Interviewer: The starting design is a nanobody against an HPA2-related acetyltransferase from Hahella.

Target: MREDADVRFIPLKTNQLSEAFAAYKAGLYTSIDTAFGWDEDYQTQRFHRSYAVEDLYWIFRADNRVGLICYRLLEDALHLHLALIFKEAQRQGLGSQVMEQLRRLTQDNNRPVTLSSFKSNPDAVRFYQRHGYRITGEDAHFFELTRDCNQRD

Nanobody: QVQLQESGGGLVQPGGSLRLSCAASGFTFKYMIMSWVRQAPGEGREWVSSIRTYSDSTYYDDSVKGRFTIARDNVKNTLYLLMDSLKSDDTAVYYCTTERSATGDGIEYIVWGQGTQVTVSS

The predicted pose of the binder on its target:
């Protein structure tokens, strides 16, 4: 690990939604374009449908914005919908730092963290399992994974 | 298996009202963002409204704001759309949807209902 700085989640302001979509597009354009073809109007509508401003945060390390995270805070859980590290900040251990910050965020309220991962992406599943997530459910396409509030990496 | 089943569509006069329902099963309803999407003949699908089932935050397309109300019942796992002041432009098949996406992936899995027809005509 090049640097051992903690990450912080800074709430999005409503006037930053266009900037968040630009970051989303920059991070995911190639994978979405390869899989489906990128349609700007459709992806814009999808973003606003799937990503409520109240659930969006910038990821910062020190004074640098390094990613975008979407999590849904419920009374009995935190559901992680998206964690996106910007390309320029990748391969610096920030994924693990995000998982640690989620652990800290949920520890005082005894909230587990839940997420979904494609069954067809075993590298992602292994990454979550290394961070204390266990498979707690599945359907045709997804594993549901949960990290209990008392787990450490 | 994830299932969404819409009901409550029909024929109504301009200015009338309808209530659409969407029964959901096979997933944890209270963790989701649920949406209504509509499609008129020969048109693409148009987002109408969304609700966070774990709060009361609601979102509307400008074309329906003030006329449509989205609601949910987490006990019955049911999504609603109350449509008032209906216009001929509201004629469409209305779909209940939610998106399942893997954390960190751009690839989505969208669950669609079968749709319910709303026809606004004099």
């Amino acid at each position: 690990m090049r640097e051992d700085a903690d990450v912080r989640f800074i709430p999005l302001k409503t006037n930053q939604l266009s900037e968040a979509f630009a970051a989303y597009k920059a991070g995911l354009y190639t994978s979405i374009d390869t899989a489906f073809g990128w349609d700007e109007d459709y992806q814009t509508q999808r973003f606003h449908r799937s990503y409520a401003v109240e659930d969006l945060y910038w990821i910062f390390r020190a004074d640098n914005r390094v990613g975008l995270i979407c999590y849904r805070l419920l009374e009995d859980a935190l559901h992680l919908h998206l964690a996106l590290i910007f390309k320029e900040a990748q391969r610096q251990g920030l994924g693990s730092q995000v998982m640690e910050q989620l652990r800290r965020l949920t520890q005082d309220n005894n909230r587990p963290v839940t997420l979904s991962s494609f069954k067809s992406n075993p590298d992602a599943v292994r990454f979550y399992q290394r961070h204390g997530y266990r498979i707690t459910g599945e359907d045709a396409h997804f594993f549901e994974l949960t990290r209990d509030c008392n787990q450490r990496d | 298996q994830v299932q969404l089943q819409e009901s409550g569509g029909g024929l109504v006069q301009p200015g009338g009202s309808l209530r659409l329902s969407c029964a959901a099963s096979g997933f944890t309803f209270k963790y989701m963002i649920m949406s209504w999407v509509r499609q008129a003949p020969g048109e693409g699908r148009e987002w109408v409204s969304s609700i966070r089932t774990y709060s009361d935050s609601t979102y509307y397309d400008d074309s329906v704001k003030g006329r449509f109300t989205i609601a949910r019942d987490n006990v019955k796992n049911t999504l609603y759309l109350l449509m008032d002041s209906l216009k001929s432009d509201d004629t469409a098949v209305y779909y209940c949807t939610t998106e399942r996406s893997a954390t960190g992936d751009g690839i989505e899995y969208i669950v669609w209902g079968q749709g319910t027809q709303v026809t606004v005509s004099s």

How does it sit?

Designer: Its CDR3 loop reaches in beside the target strands carrying Leu80 and Ser116, and also meets the helix carrying Arg46. CDR1 and CDR2 lie around target Glu54, Asp55, Arg72 and Leu74. Numbering is sequential along each chain. None of these binders has been made or assayed; structures and outcomes alike are predictions.

Interviewer: What does Ser35→Arg do in CDR1?

Designer: Predicted binding is essentially unchanged. Serine grazes target Arg49, and arginine merely grazes Ser50, while contacts elsewhere are both gained and lost. The starting design remains the parent sequence, on which each mutant is built.

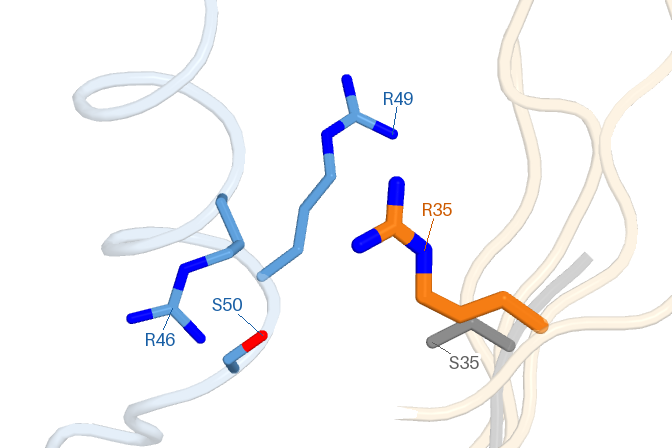
Ser35→Arg, with the old side chain gray, the new one orange, and target Arg46, Arg49 and Ser50 blue. The close-ups each come from a single predicted structure, whose polar contacts are dashed; the text follows the consensus of the predictions, so the two can differ.

Interviewer: And Arg100→Tyr in CDR3?

Designer: Predicted binding is far weaker. Arginine forms salt bridges with target Asp139 and Glu144 and rests against Phe142. The mutant cannot be placed reliably, but losing the positive charge beside those acids is a likely cause.

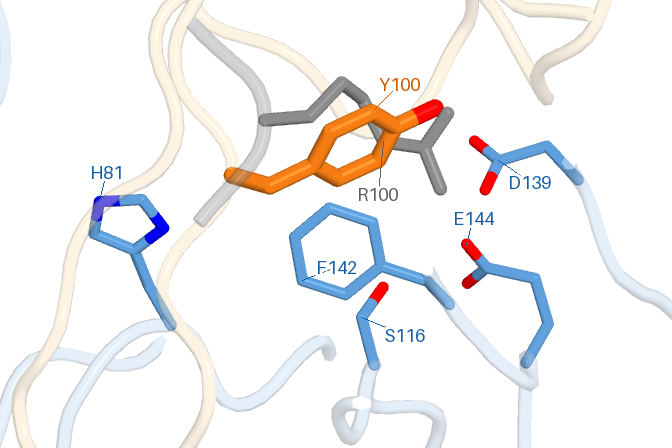
Arg100→Tyr with target Asp139, Phe142 and Glu144.

Interviewer: What about Ile33→Glu in CDR1?

Designer: It is predicted to impair binding severely. Isoleucine lies against target Arg72. Glutamate might seem a natural partner for arginine, yet no dependable pose emerges. Perhaps this spot needs a nonpolar surface, since burying a charge is costly.

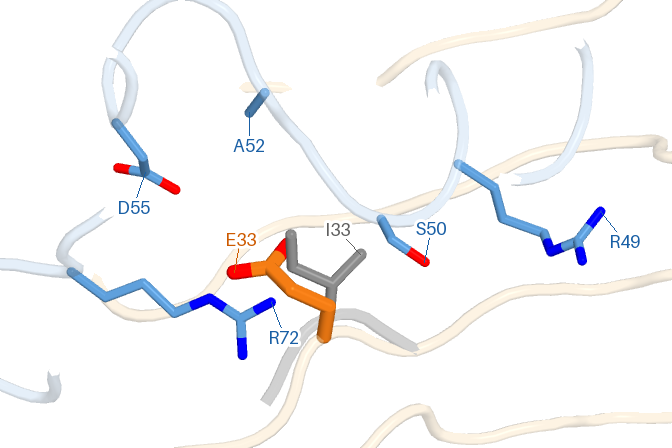
Ile33→Glu, laid onto the parent's pose, with target Ser50, Asp55 and Arg72.

Interviewer: How does Ala102→Met fare in CDR3?

Designer: Predicted binding is weaker. Alanine fits against target Ser117 and Phe118. Methionine may be too long for that space, though the mutant's placement is uncertain.

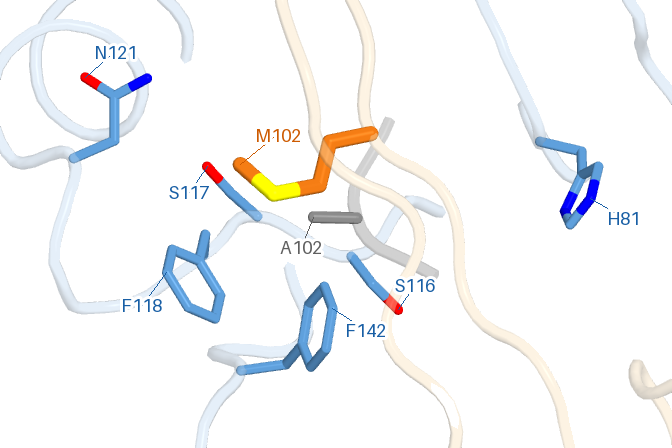
Ala102→Met with target Ser117 and Phe118.

Interviewer: Next door, Thr103→Leu?

Designer: Predicted binding stays about level. Threonine's hydrogen bond to the backbone of target Leu80 goes, while leucine extends the packing to Ala83, Leu115 and Tyr128. Those effects may cancel, and the swap is not kept.

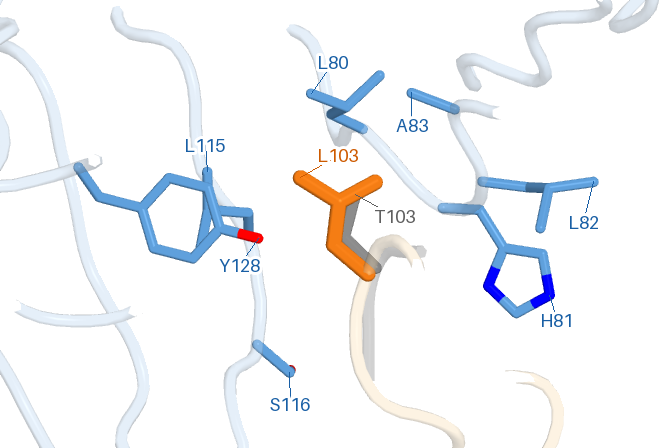
Thr103→Leu with target Leu80, Ala83, Leu115 and Tyr128.

Interviewer: And Thr103→Ala?

Designer: This swap is predicted to improve binding, and it enters the parent sequence. Alanine also gives up the side-chain hydrogen bond, but still touches target Leu80, and its backbone now pairs with that of Ala83 as well as Ser116. A smaller side chain may let the loop settle closer to those strands.

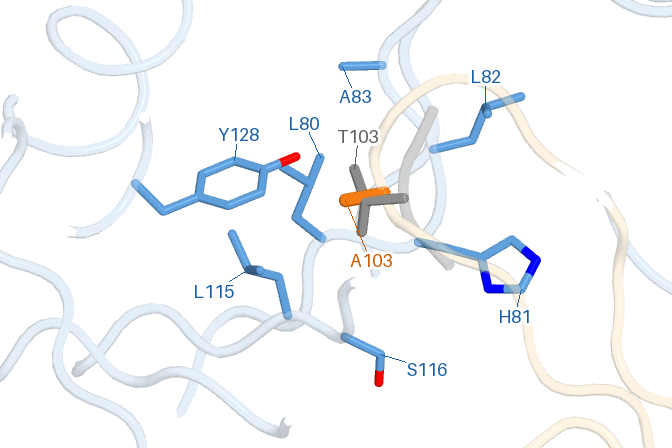
Thr103→Ala with target Leu80, Ala83 and Ser116.

Interviewer: What happens with Tyr31→Trp in CDR1?

Designer: There is little change in predicted binding, so tyrosine stays. Both rings lie against target Leu74 and His79, and the backbone hydrogen bond to Arg72 persists. Tryptophan also reaches Thr114, without evident benefit.

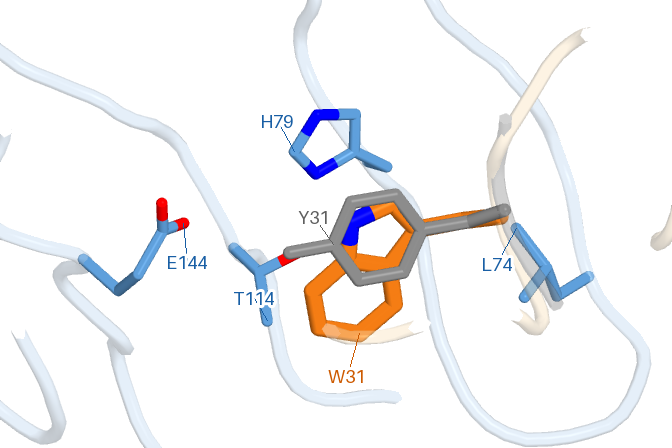
Tyr31→Trp with target Leu74, His79 and Thr114.

Interviewer: Back in CDR3, Ala102→Gly?

Designer: Predicted binding is much the same, and alanine is retained. Its packing against target Ser117 and Phe118 fades to glancing contact. Taken with the methionine mutant, this suggests that smallness matters more here than the methyl group does.

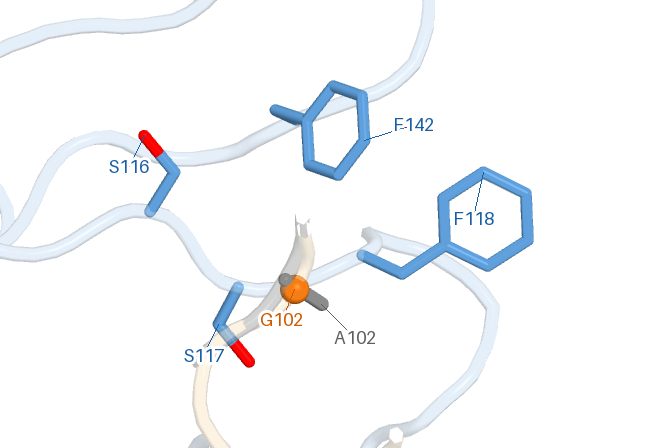
Ala102→Gly with target Ser116, Ser117, Phe118 and Phe142.

Interviewer: What does Glu108→Gly do in that loop?

Designer: Predicted binding is stronger, and this mutant becomes the parent sequence. Glutamate's salt bridge to target Arg46 disappears, and glycine itself makes little contact. However, the backbone of binder Gly106 now hydrogen-bonds to that arginine, and binder Glu99 to target His81. Glycine may free the loop to adopt a better-fitting shape.

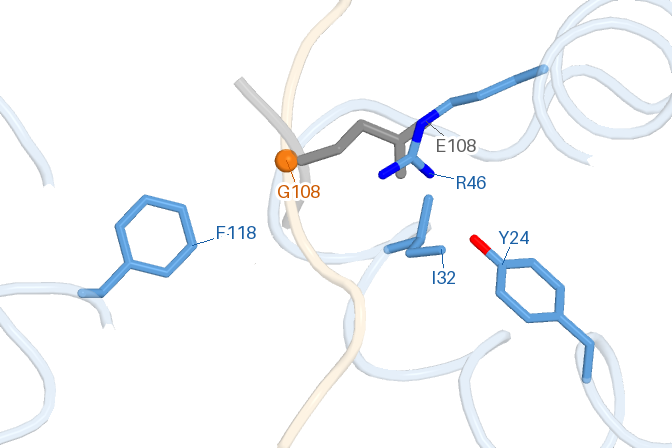
Glu108→Gly with target Arg46 and Phe118.

Interviewer: And nearby, Gly106→Trp?

Designer: Predicted binding is much weaker. Tryptophan presses against target Leu28 and Leu84, but the backbone bond to Arg46 is lost, as is binder Glu99's bond to target His81. The bulk probably displaces the loop.

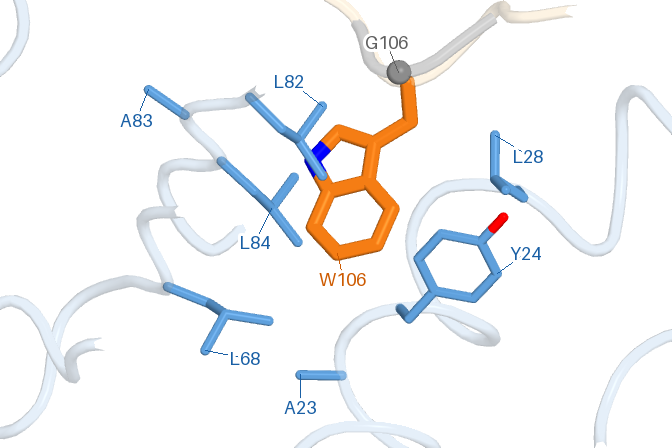
Gly106→Trp with target Leu28 and Leu84.

Interviewer: Over in CDR2, Arg52→Tyr?

Designer: That is predicted to impair binding. Salt bridges to target Glu54 and Asp55 give way to a hydrogen bond with the Ser50 backbone, and binder Tyr54 loses its bond to target Asp55. This acidic patch seems to prefer a positive partner.

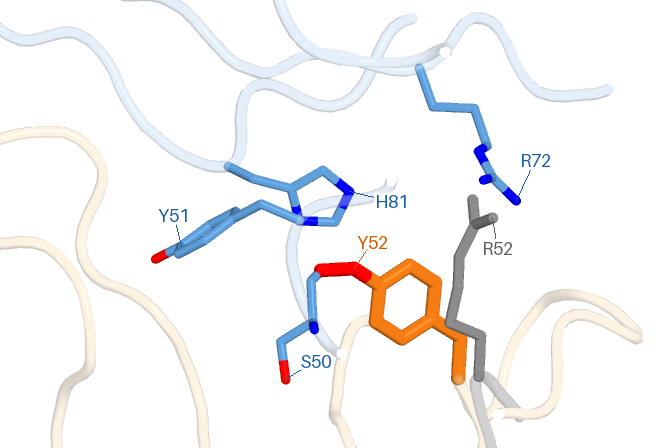
Arg52→Tyr, with the old binder laid onto the new pose, beside target Ser50, Tyr51 and Arg72.

Interviewer: What about Gly106→Lys in CDR3?

Designer: Predicted binding is weaker. Lysine only brushes target Gly27, Leu28 and Ser31, and the same bonds to Arg46 and His81 vanish as with tryptophan. Such different side chains causing similar losses suggests that the loop's shape depends on glycine here.

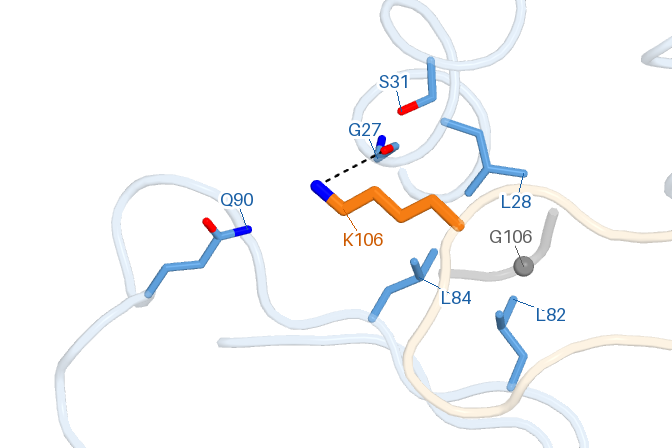
Gly106→Lys with target Gly27, Leu28 and Ser31.

Interviewer: And Gly104→Asn, in the same loop?

Designer: It is predicted to improve binding, and is carried forward. Either residue hydrogen-bonds through its backbone to target Tyr128, while binder Ile107 loses contact with target Phe36. The contacts do not explain the gain.

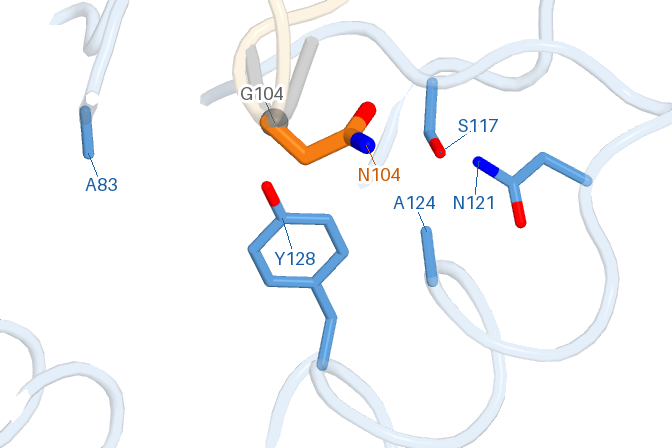
Gly104→Asn with target Asn121, Ala124 and Tyr128.

Interviewer: How does Lys30→Asn fare in CDR1?

Designer: Predicted binding hardly moves, so lysine stays. Its salt bridge to target Asp76 goes, and asparagine only skims Leu74. A new hydrogen bond from binder Tyr31 to target Glu144 may compensate, or the bridge may contribute little.

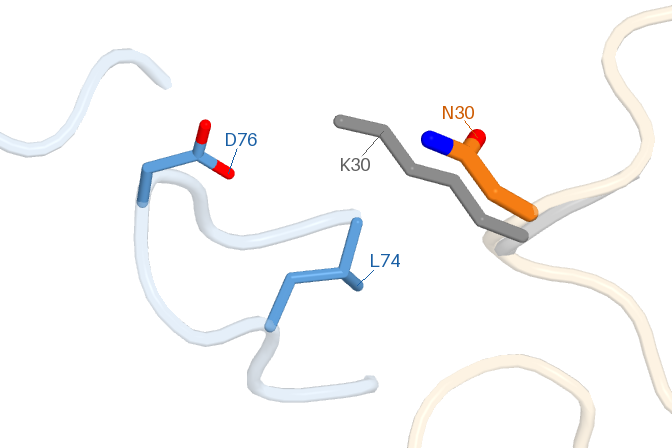
Lys30→Asn with target Leu74 and Asp76.

Interviewer: What comes of Arg100→Ser in CDR3?

Designer: It is predicted to impair binding greatly. Serine still touches target Phe142, but the salt bridges to Asp139 and Glu144 are gone. With both a small and a large neutral replacement faring badly, arginine's charge and reach look essential.

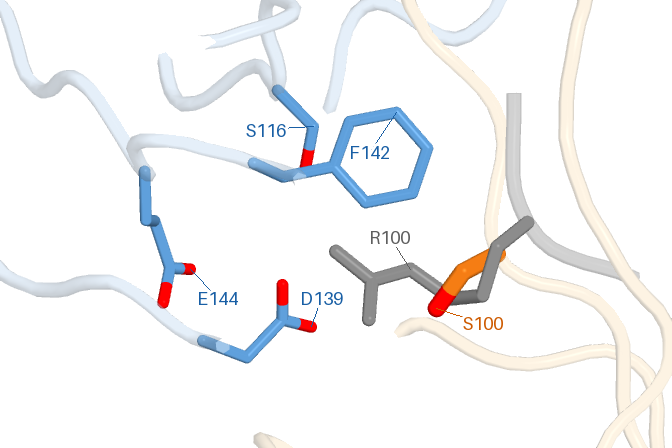
Arg100→Ser with target Asp139, Phe142 and Glu144.

Interviewer: Further along CDR3, Tyr109→Leu?

Designer: Predicted binding is weaker. Leucine keeps tyrosine's contacts with target His141 and Phe142 and adds Phe118. Yet binder Glu99 and Ser101 lose hydrogen bonds to target His81, and binder Ile110 loses its bond to target Tyr42. The flat ring may help position the surrounding loop.

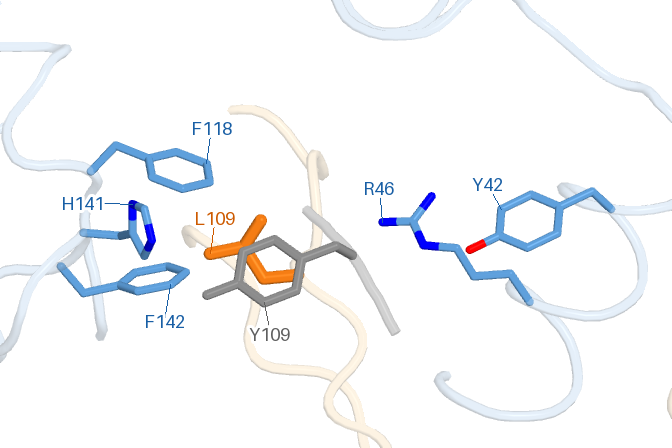
Tyr109→Leu with target Tyr42, Phe118, His141 and Phe142.

Interviewer: And Tyr31→Phe in CDR1?

Designer: Removing the hydroxyl is predicted to impair binding. Phenylalanine preserves the backbone bond to target Arg72 and the packing against Leu74, His79 and Thr114, even adding Ala77. Tyrosine and tryptophan both carry a polar group, which might matter, but the contacts offer no clear explanation.

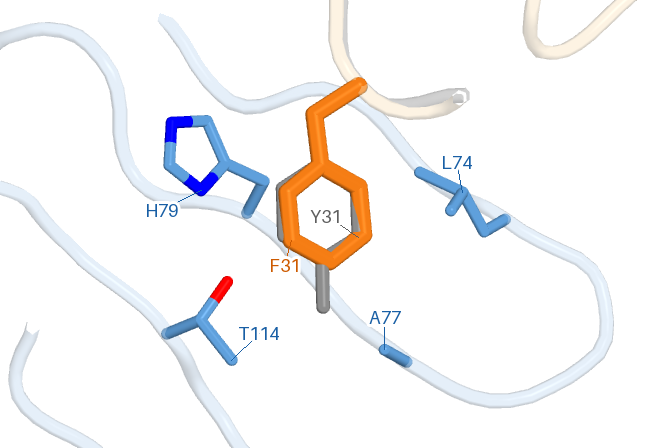
Tyr31→Phe with target Leu74, Ala77, His79 and Thr114.

Interviewer: Which design ranks highest overall?

Designer: The one carrying Thr103→Ala, Gly104→Asn and Glu108→Gly, all in CDR3. Its predicted binding is far stronger than the starting design's, and its interface is modelled with confidence.

Its sequence: QVQLQESGGGLVQPGGSLRLSCAASGFTFKYMIMSWVRQAPGEGREWVSSIRTYSDSTYYDDSVKGRFTIARDNVKNTLYLLMDSLKSDDTAVYYCTTERSAANDGIGYIVWGQGTQVTVSS

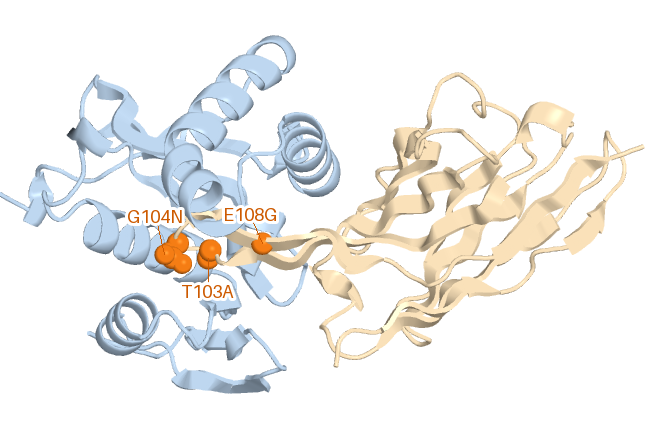
The whole final complex, with the target pale blue, the binder pale orange and side chains that differ from the start as orange spheres.

Interviewer: So what does this target want from a binder?

Designer: The predictions favor positive charge facing its acidic patches: above all binder Arg100 against target Asp139 and Glu144, then binder Arg52 near target Asp55. For packing, they favor the binder's nonpolar Ile33 against target Arg72, its aromatic Tyr109 against target His141 and Phe142, and tyrosine or tryptophan at position 31.

Within CDR3, they favor residues that seem to let the backbone make hydrogen bonds: alanine or glycine at 102, alanine at 103, and glycine at 106 and 108. Asparagine is preferred at 104, for unclear reasons. They argue against neutral replacements for those arginines, bulk at 102 or 106, glutamate at 33, phenylalanine at 31 and leucine at 109. Extra packing appears to be a poor trade when it costs the loop its hydrogen bonds.